Scientist: The target is the sulfurtransferase TusA from Eubacteriales: MAEFNLNCKGLQCPGPIMQVFKTAKEAQPGDIIHVKVTDRGFAKDIQAWCKKTGNEMLELVESETEIYAKILRK

The starting minibinder is: DESFIMRVFRELKRRAGKNFEKMSDATIFEELKKILREFYREEHGKEISDSEAEETAEFFLDLLLENFDNFFFNQ

Every structure and binding outcome here is computed rather than measured.

The first candidate combines Thr56Ala and Asp62Glu in the binder's third helix. Thr56 touches target Met18, while Asp62 meets target Phe21 and forms a salt bridge with Lys25. Is it a stronger or weaker binder than the start?

Colleague: Stronger, by prediction, so it becomes the baseline. Both positions keep their partners, although binder Leu63 leaves target Phe21 and binder Glu66 loses its bridge to Lys25. Alanine and glutamate both favor helices, which may explain the gain.

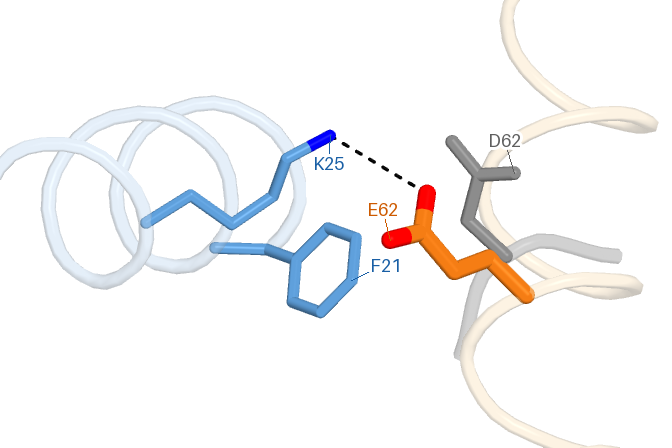
Asp62Glu beside target Phe21 and Lys25, with the old side chain gray, the new one orange and target residues blue. These views use one predicted model apiece and draw its polar contacts as dashes; a bond that most other predictions lack is treated as absent in the text.

Scientist: In helix one, Ile5 contacts target Ile17 and Asp45; in helix three, Asn67 grazes target Lys52 and Thr53. Do Ile5Leu and Asn67Tyr compromise recognition?

Colleague: No, predicted recognition improves, and both carry forward. Leu5 keeps its contacts and adds target Trp49, while Tyr67 settles against Thr53. Either could help by filling the interface better.

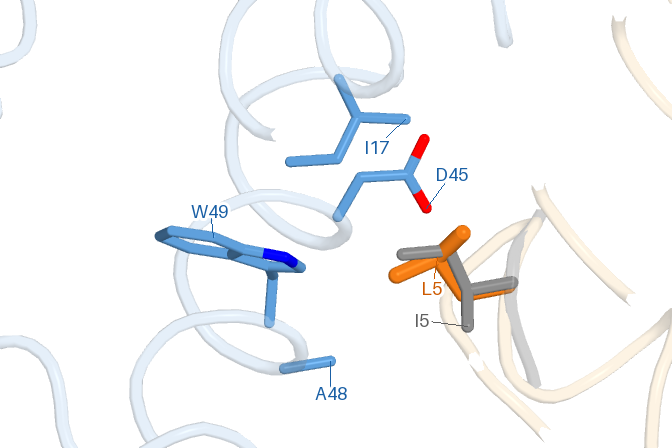
Ile5Leu among target Ile17, Asp45, Ala48 and Trp49.

Scientist: Leu5Lys replaces that leucine, and Phe59Leu removes a third-helix ring lying against target Ile17, Met18 and Phe21. Does this candidate lose affinity?

Colleague: Yes, predicted affinity falls sharply, and no reliable binding arrangement emerges. Burying lysine's charge in a greasy site is a plausible cause. The baseline stays.

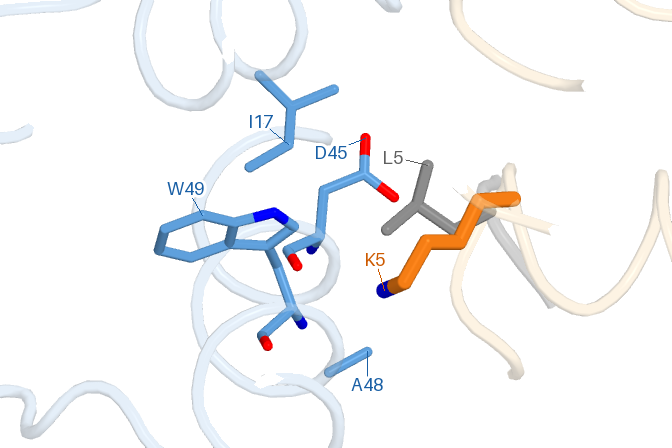
Leu5Lys overlaid on the earlier design's pose, near target Ile17, Asp45 and Trp49.

Scientist: Is Phe59Leu alone stronger or weaker than the baseline?

Colleague: Weaker in the model, so it is dropped. Leu59 touches target Met18, Phe21 and Lys22 but misses Ile17, suggesting that the ring's reach matters here.

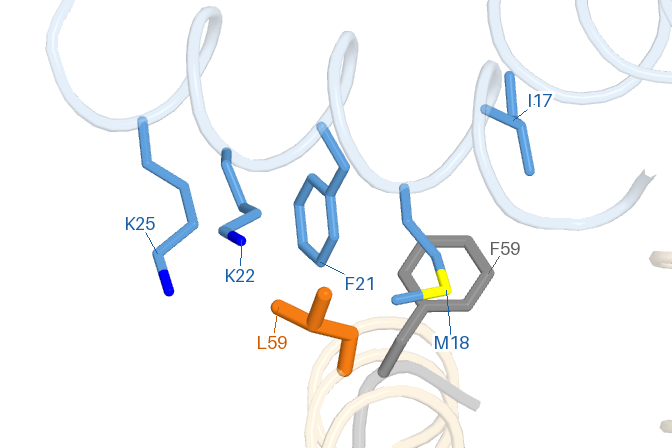
Phe59Leu near target Ile17, Met18, Phe21 and Lys22.

Scientist: His44, in helix two, touches target Gln12 and hydrogen-bonds to Cys13's backbone; Glu62 meets target Phe21 and Lys25. Do His44Tyr and Glu62Val compromise recognition?

Colleague: Yes, predicted recognition suffers badly. Tyr44 still touches target Gln12 and Cys13, and Val62 touches Phe21, but the hydrogen bond and salt bridge vanish. Either loss could be responsible.

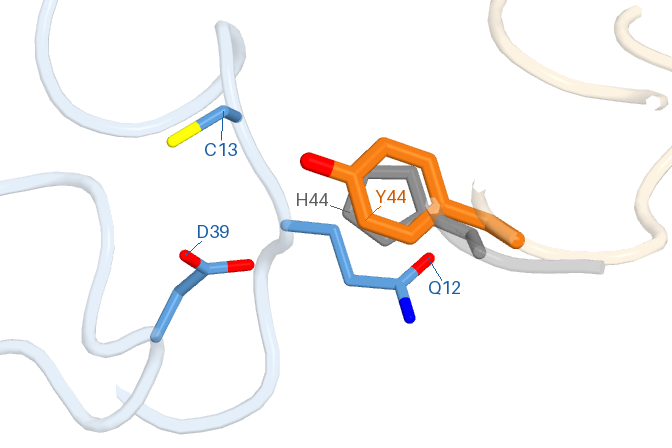
His44Tyr near target Gln12, Cys13 and Asp39.

Scientist: Ser3, in the opening loop, rests against target Lys44 and Asp45, and Leu63, in helix three, against target Trp49. Is affinity lost with Ser3Val and Leu63Ile?

Colleague: Yes, a large loss is predicted, with no dependable placement. Both new side chains branch near the backbone, which might disturb the helices or their fit.

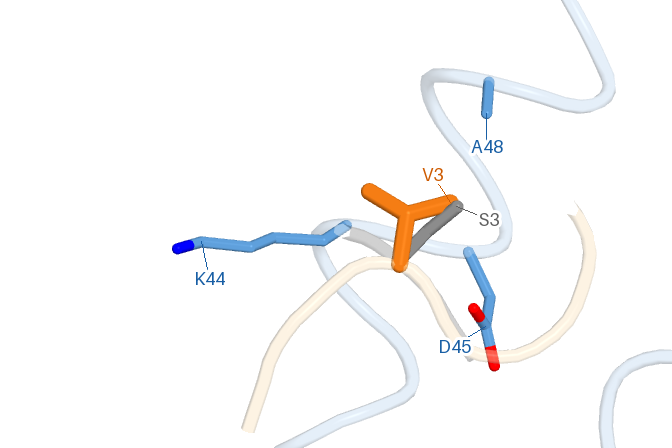
Ser3Val beside target Lys44, Asp45 and Ala48.

Scientist: Tyr67 leans on target Thr53. Is the Tyr67Val candidate stronger or weaker?

Colleague: Much weaker, by prediction. Val67 touches target Lys52 and Thr53, so the contacts alone don't explain it; the broad aromatic surface may be what counts.

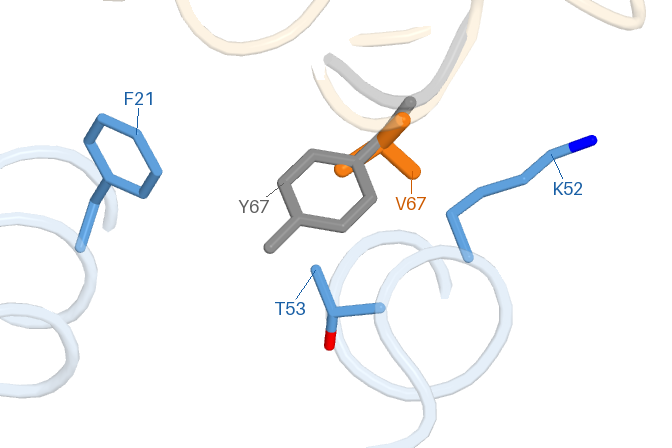
Tyr67Val near target Phe21, Lys52 and Thr53.

Scientist: Leu5 sits against target Ile17, Asp45 and Trp49, and Phe60, in helix three, against target Pro14. Do Leu5Ala and Phe60Val compromise recognition?

Colleague: Yes, severely in the prediction, which offers no trustworthy complex. Shrinking both hydrophobic side chains probably leaves gaps.

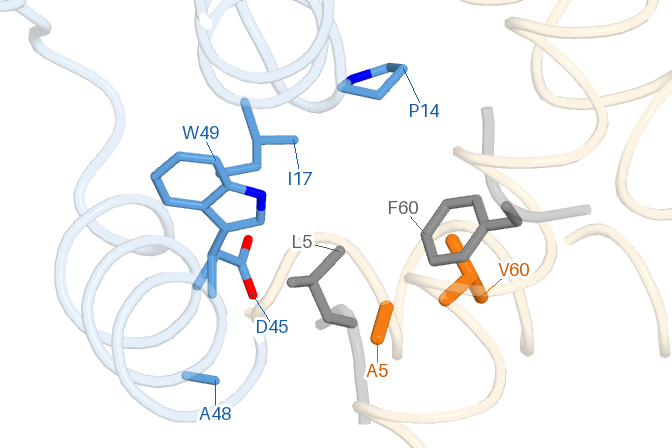
Leu5Ala and Phe60Val near target Pro14, Ile17, Asp45 and Trp49.

Scientist: Tyr40, in helix two, hydrogen-bonds to target Gln12. Does Tyr40Gln cost affinity?

Colleague: No, predicted affinity is preserved, though the baseline stays. Gln40 bonds to target Cys13's backbone while binder His44 loses that bond, possibly an even trade.

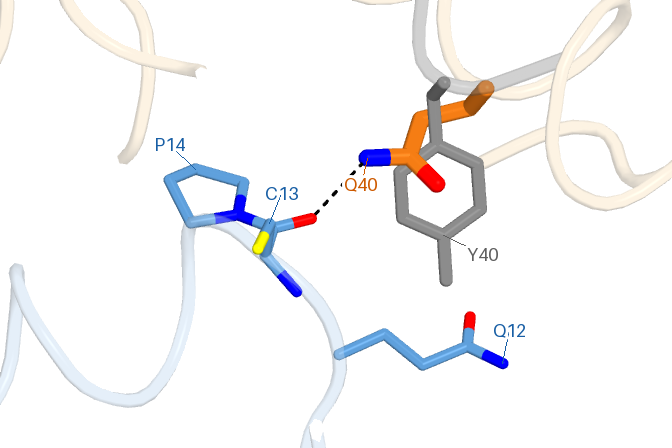
Tyr40Gln beside target Gln12, Cys13 and Pro14.

Scientist: The terminal Asp1 forms a salt bridge with target Lys44, and Ala56 touches target Met18. Is binding stronger or weaker with Asp1Glu and Ala56Trp?

Colleague: Far weaker, as modelled. Glu1 only brushes Lys44, while Trp56 spans target Pro14 and Met18. Tryptophan may crowd the interface, though its effect isn't isolated.

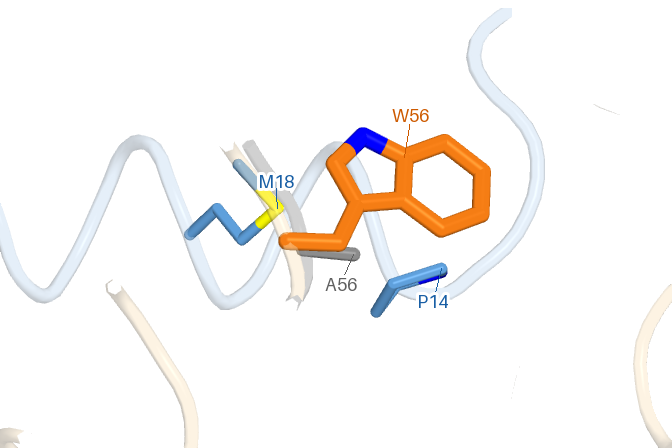
Ala56Trp beside target Pro14 and Met18.

Scientist: Leu5Tyr changes the leucine by target Ile17 and Trp49, and Phe68Leu changes a loop residue touching target Lys52. Do they compromise recognition?

Colleague: Yes, computed recognition drops steeply, and the binder's placement is uncertain. Tyrosine may be too bulky for that site, or the Phe68 ring may be needed.

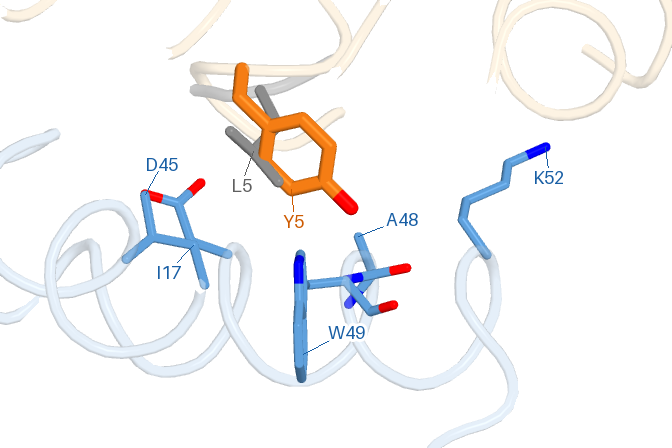
Leu5Tyr among target Ile17, Asp45, Trp49 and Lys52.

Scientist: Tyr40 bonds to target Gln12, and Phe59 covers target Ile17, Met18 and Phe21. Does a candidate with Tyr40Ala and Phe59Arg lose affinity?

Colleague: Yes, the expected loss is large, with no convincing bound arrangement. Arginine's charge probably suits that hydrophobic patch poorly, and trimming Tyr40 could contribute.

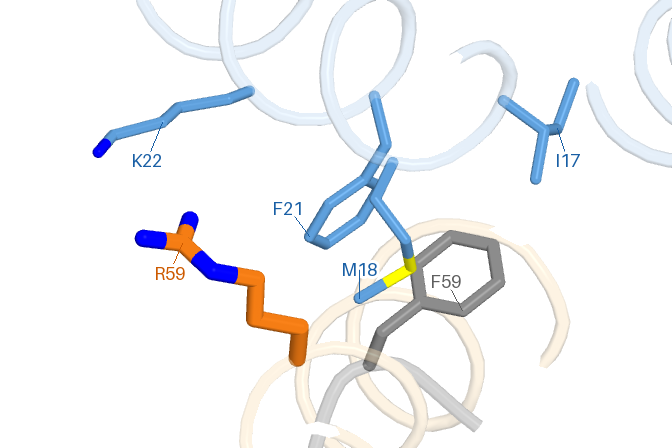
Phe59Arg near target Ile17, Met18, Phe21 and Lys22.

Scientist: Phe60 contacts target Pro14, and Tyr67 target Thr53. Do Phe60Met and Tyr67Gln make a stronger or weaker binder?

Colleague: A much weaker one is predicted, without a reliable orientation. Flexible side chains may be poor replacements for these rigid rings.

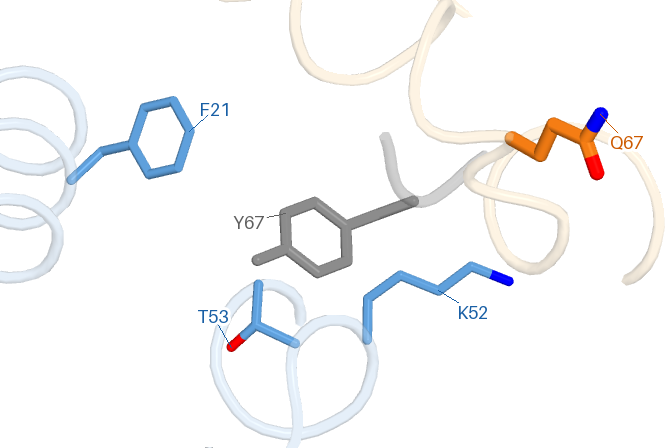
Tyr67Gln overlaid on the earlier design's pose, near target Phe21, Lys52 and Thr53.

Scientist: Asn70, in the binder's closing loop, makes no lasting target contact. Does Asn70Pro compromise recognition?

Colleague: No, predicted recognition improves, making this the baseline. Pro70 makes no lasting contact either, so any benefit is presumably indirect, perhaps a stiffer loop.

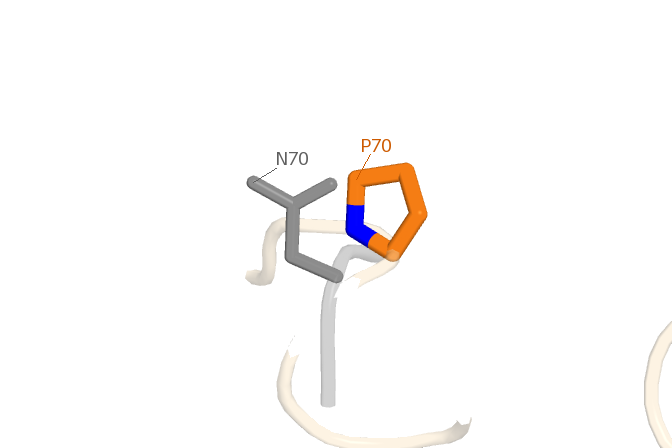
Asn70Pro, with no target residue close enough to draw.

Scientist: Asp1 still pairs with target Lys44. Does the Asp1Ser candidate lose affinity?

Colleague: No, modelled affinity holds, and the baseline is unchanged. Ser1 hardly reaches Lys44, so that salt bridge appears dispensable.

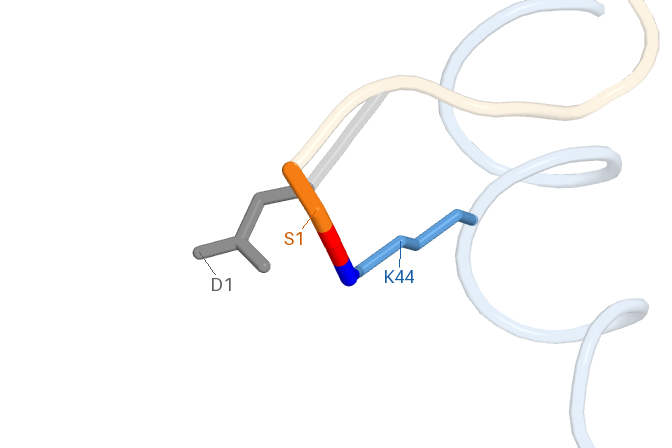
Asp1Ser beside target Lys44.

Scientist: Ile28Val and Lys33Arg alter second-helix residues with no consistent target contact. Is this candidate stronger or weaker?

Colleague: Weaker, by prediction. Neither replacement engages the target, so contacts don't explain it; the binder's own fold may be affected.

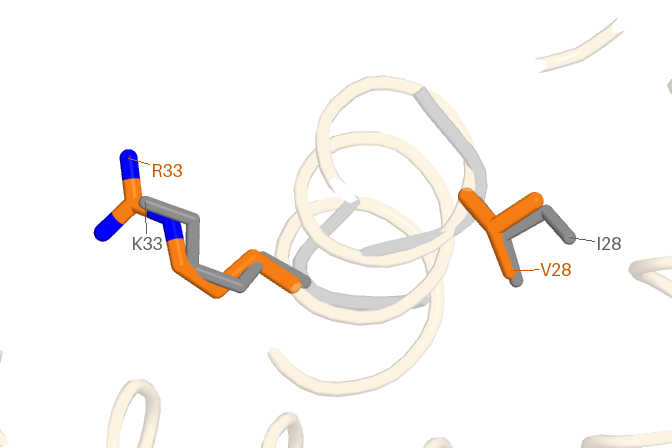
Ile28Val and Lys33Arg, with no target residue close enough to draw.

Scientist: Phe59 covers target Ile17, Met18 and Phe21, while Tyr67 now touches target Phe21, Lys52 and Thr53. Do Phe59Leu and Tyr67Phe compromise recognition?

Colleague: No, predicted recognition is about the same, and the baseline stays. Leu59 again trades target Ile17 for Lys22, and Phe67 keeps Phe21 and Thr53. Binder Leu63 also regains target Phe21. Since Phe59Leu alone scores against the earlier baseline as a loss, Phe67 or the inherited Pro70 may compensate.

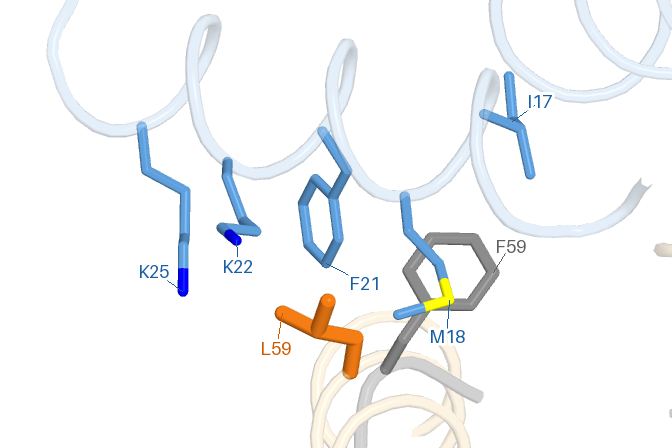
Phe59Leu near target Ile17, Met18, Phe21 and Lys22.

Scientist: Asp1 pairs with target Lys44, and Glu55, in helix three, touches target Met18. Is affinity lost with Asp1Ser and Glu55Ala?

Colleague: No, predicted affinity is preserved, though neither substitution is kept. Both new residues only graze those partners, suggesting that these contacts contribute little.

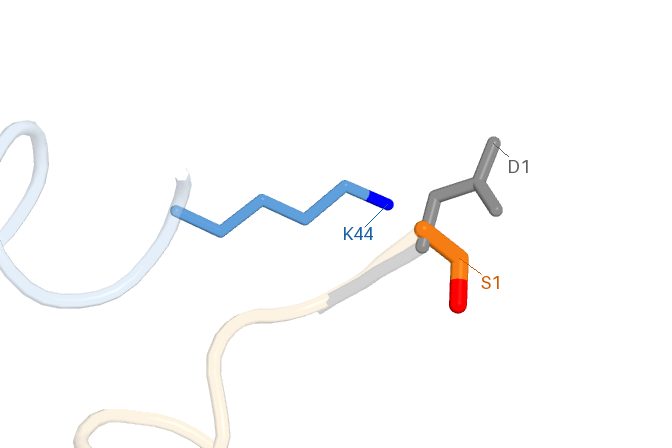
Asp1Ser next to target Lys44.

Scientist: Which design comes out best overall?

Colleague: The one carrying Ile5Leu, Thr56Ala, Asp62Glu, Asn67Tyr and Asn70Pro, predicted to bind far better than the start, with a confidently modelled interface: DESFLMRVFRELKRRAGKNFEKMSDATIFEELKKILREFYREEHGKEISDSEAEEAAEFFLELLLEYFDPFFFNQ

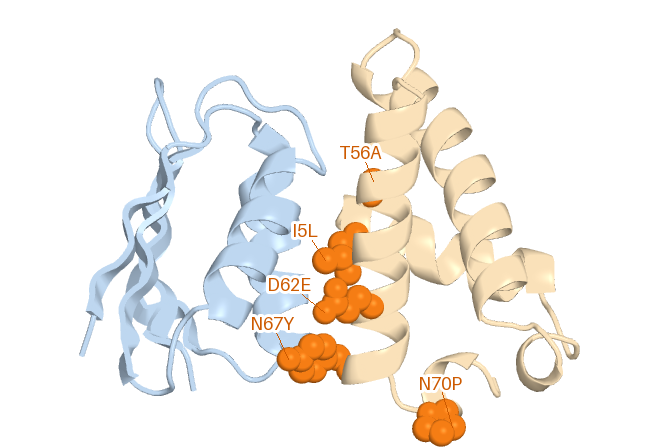
The final complex, with the target pale blue, the binder pale orange and side chains that differ from the start as orange spheres.

Scientist: What does this target want from a binder?

Colleague: The predictions favor hydrophobic cover from helix three: Phe59 over target Ile17, Met18 and Phe21, Phe60 on target Pro14, Leu63 on target Trp49, and an aromatic residue at 67 by target Thr53. Single substitutions support the rings at 59 and 67, although leucine at 59 is tolerated in one setting. Proline at binder position 70 is favored too.

Paired substitutions suggest, less firmly, a small residue at 56 and leucine at 5, though Leu5 retains only its backbone hydrogen bond to target Asp45 in the final model. They also favor keeping Ser3 by target Asp45, His44 bonded to target Cys13, Glu62 paired with target Lys25, and Phe68 against target Lys52.

Binder positions 1, 40 and 55 tolerate some change. The predictions argue against positive charge at 5 or 59, great bulk at 5 or 56, losing the ring at 60 or 67, and assuming that conservative substitutions away from the interface are harmless.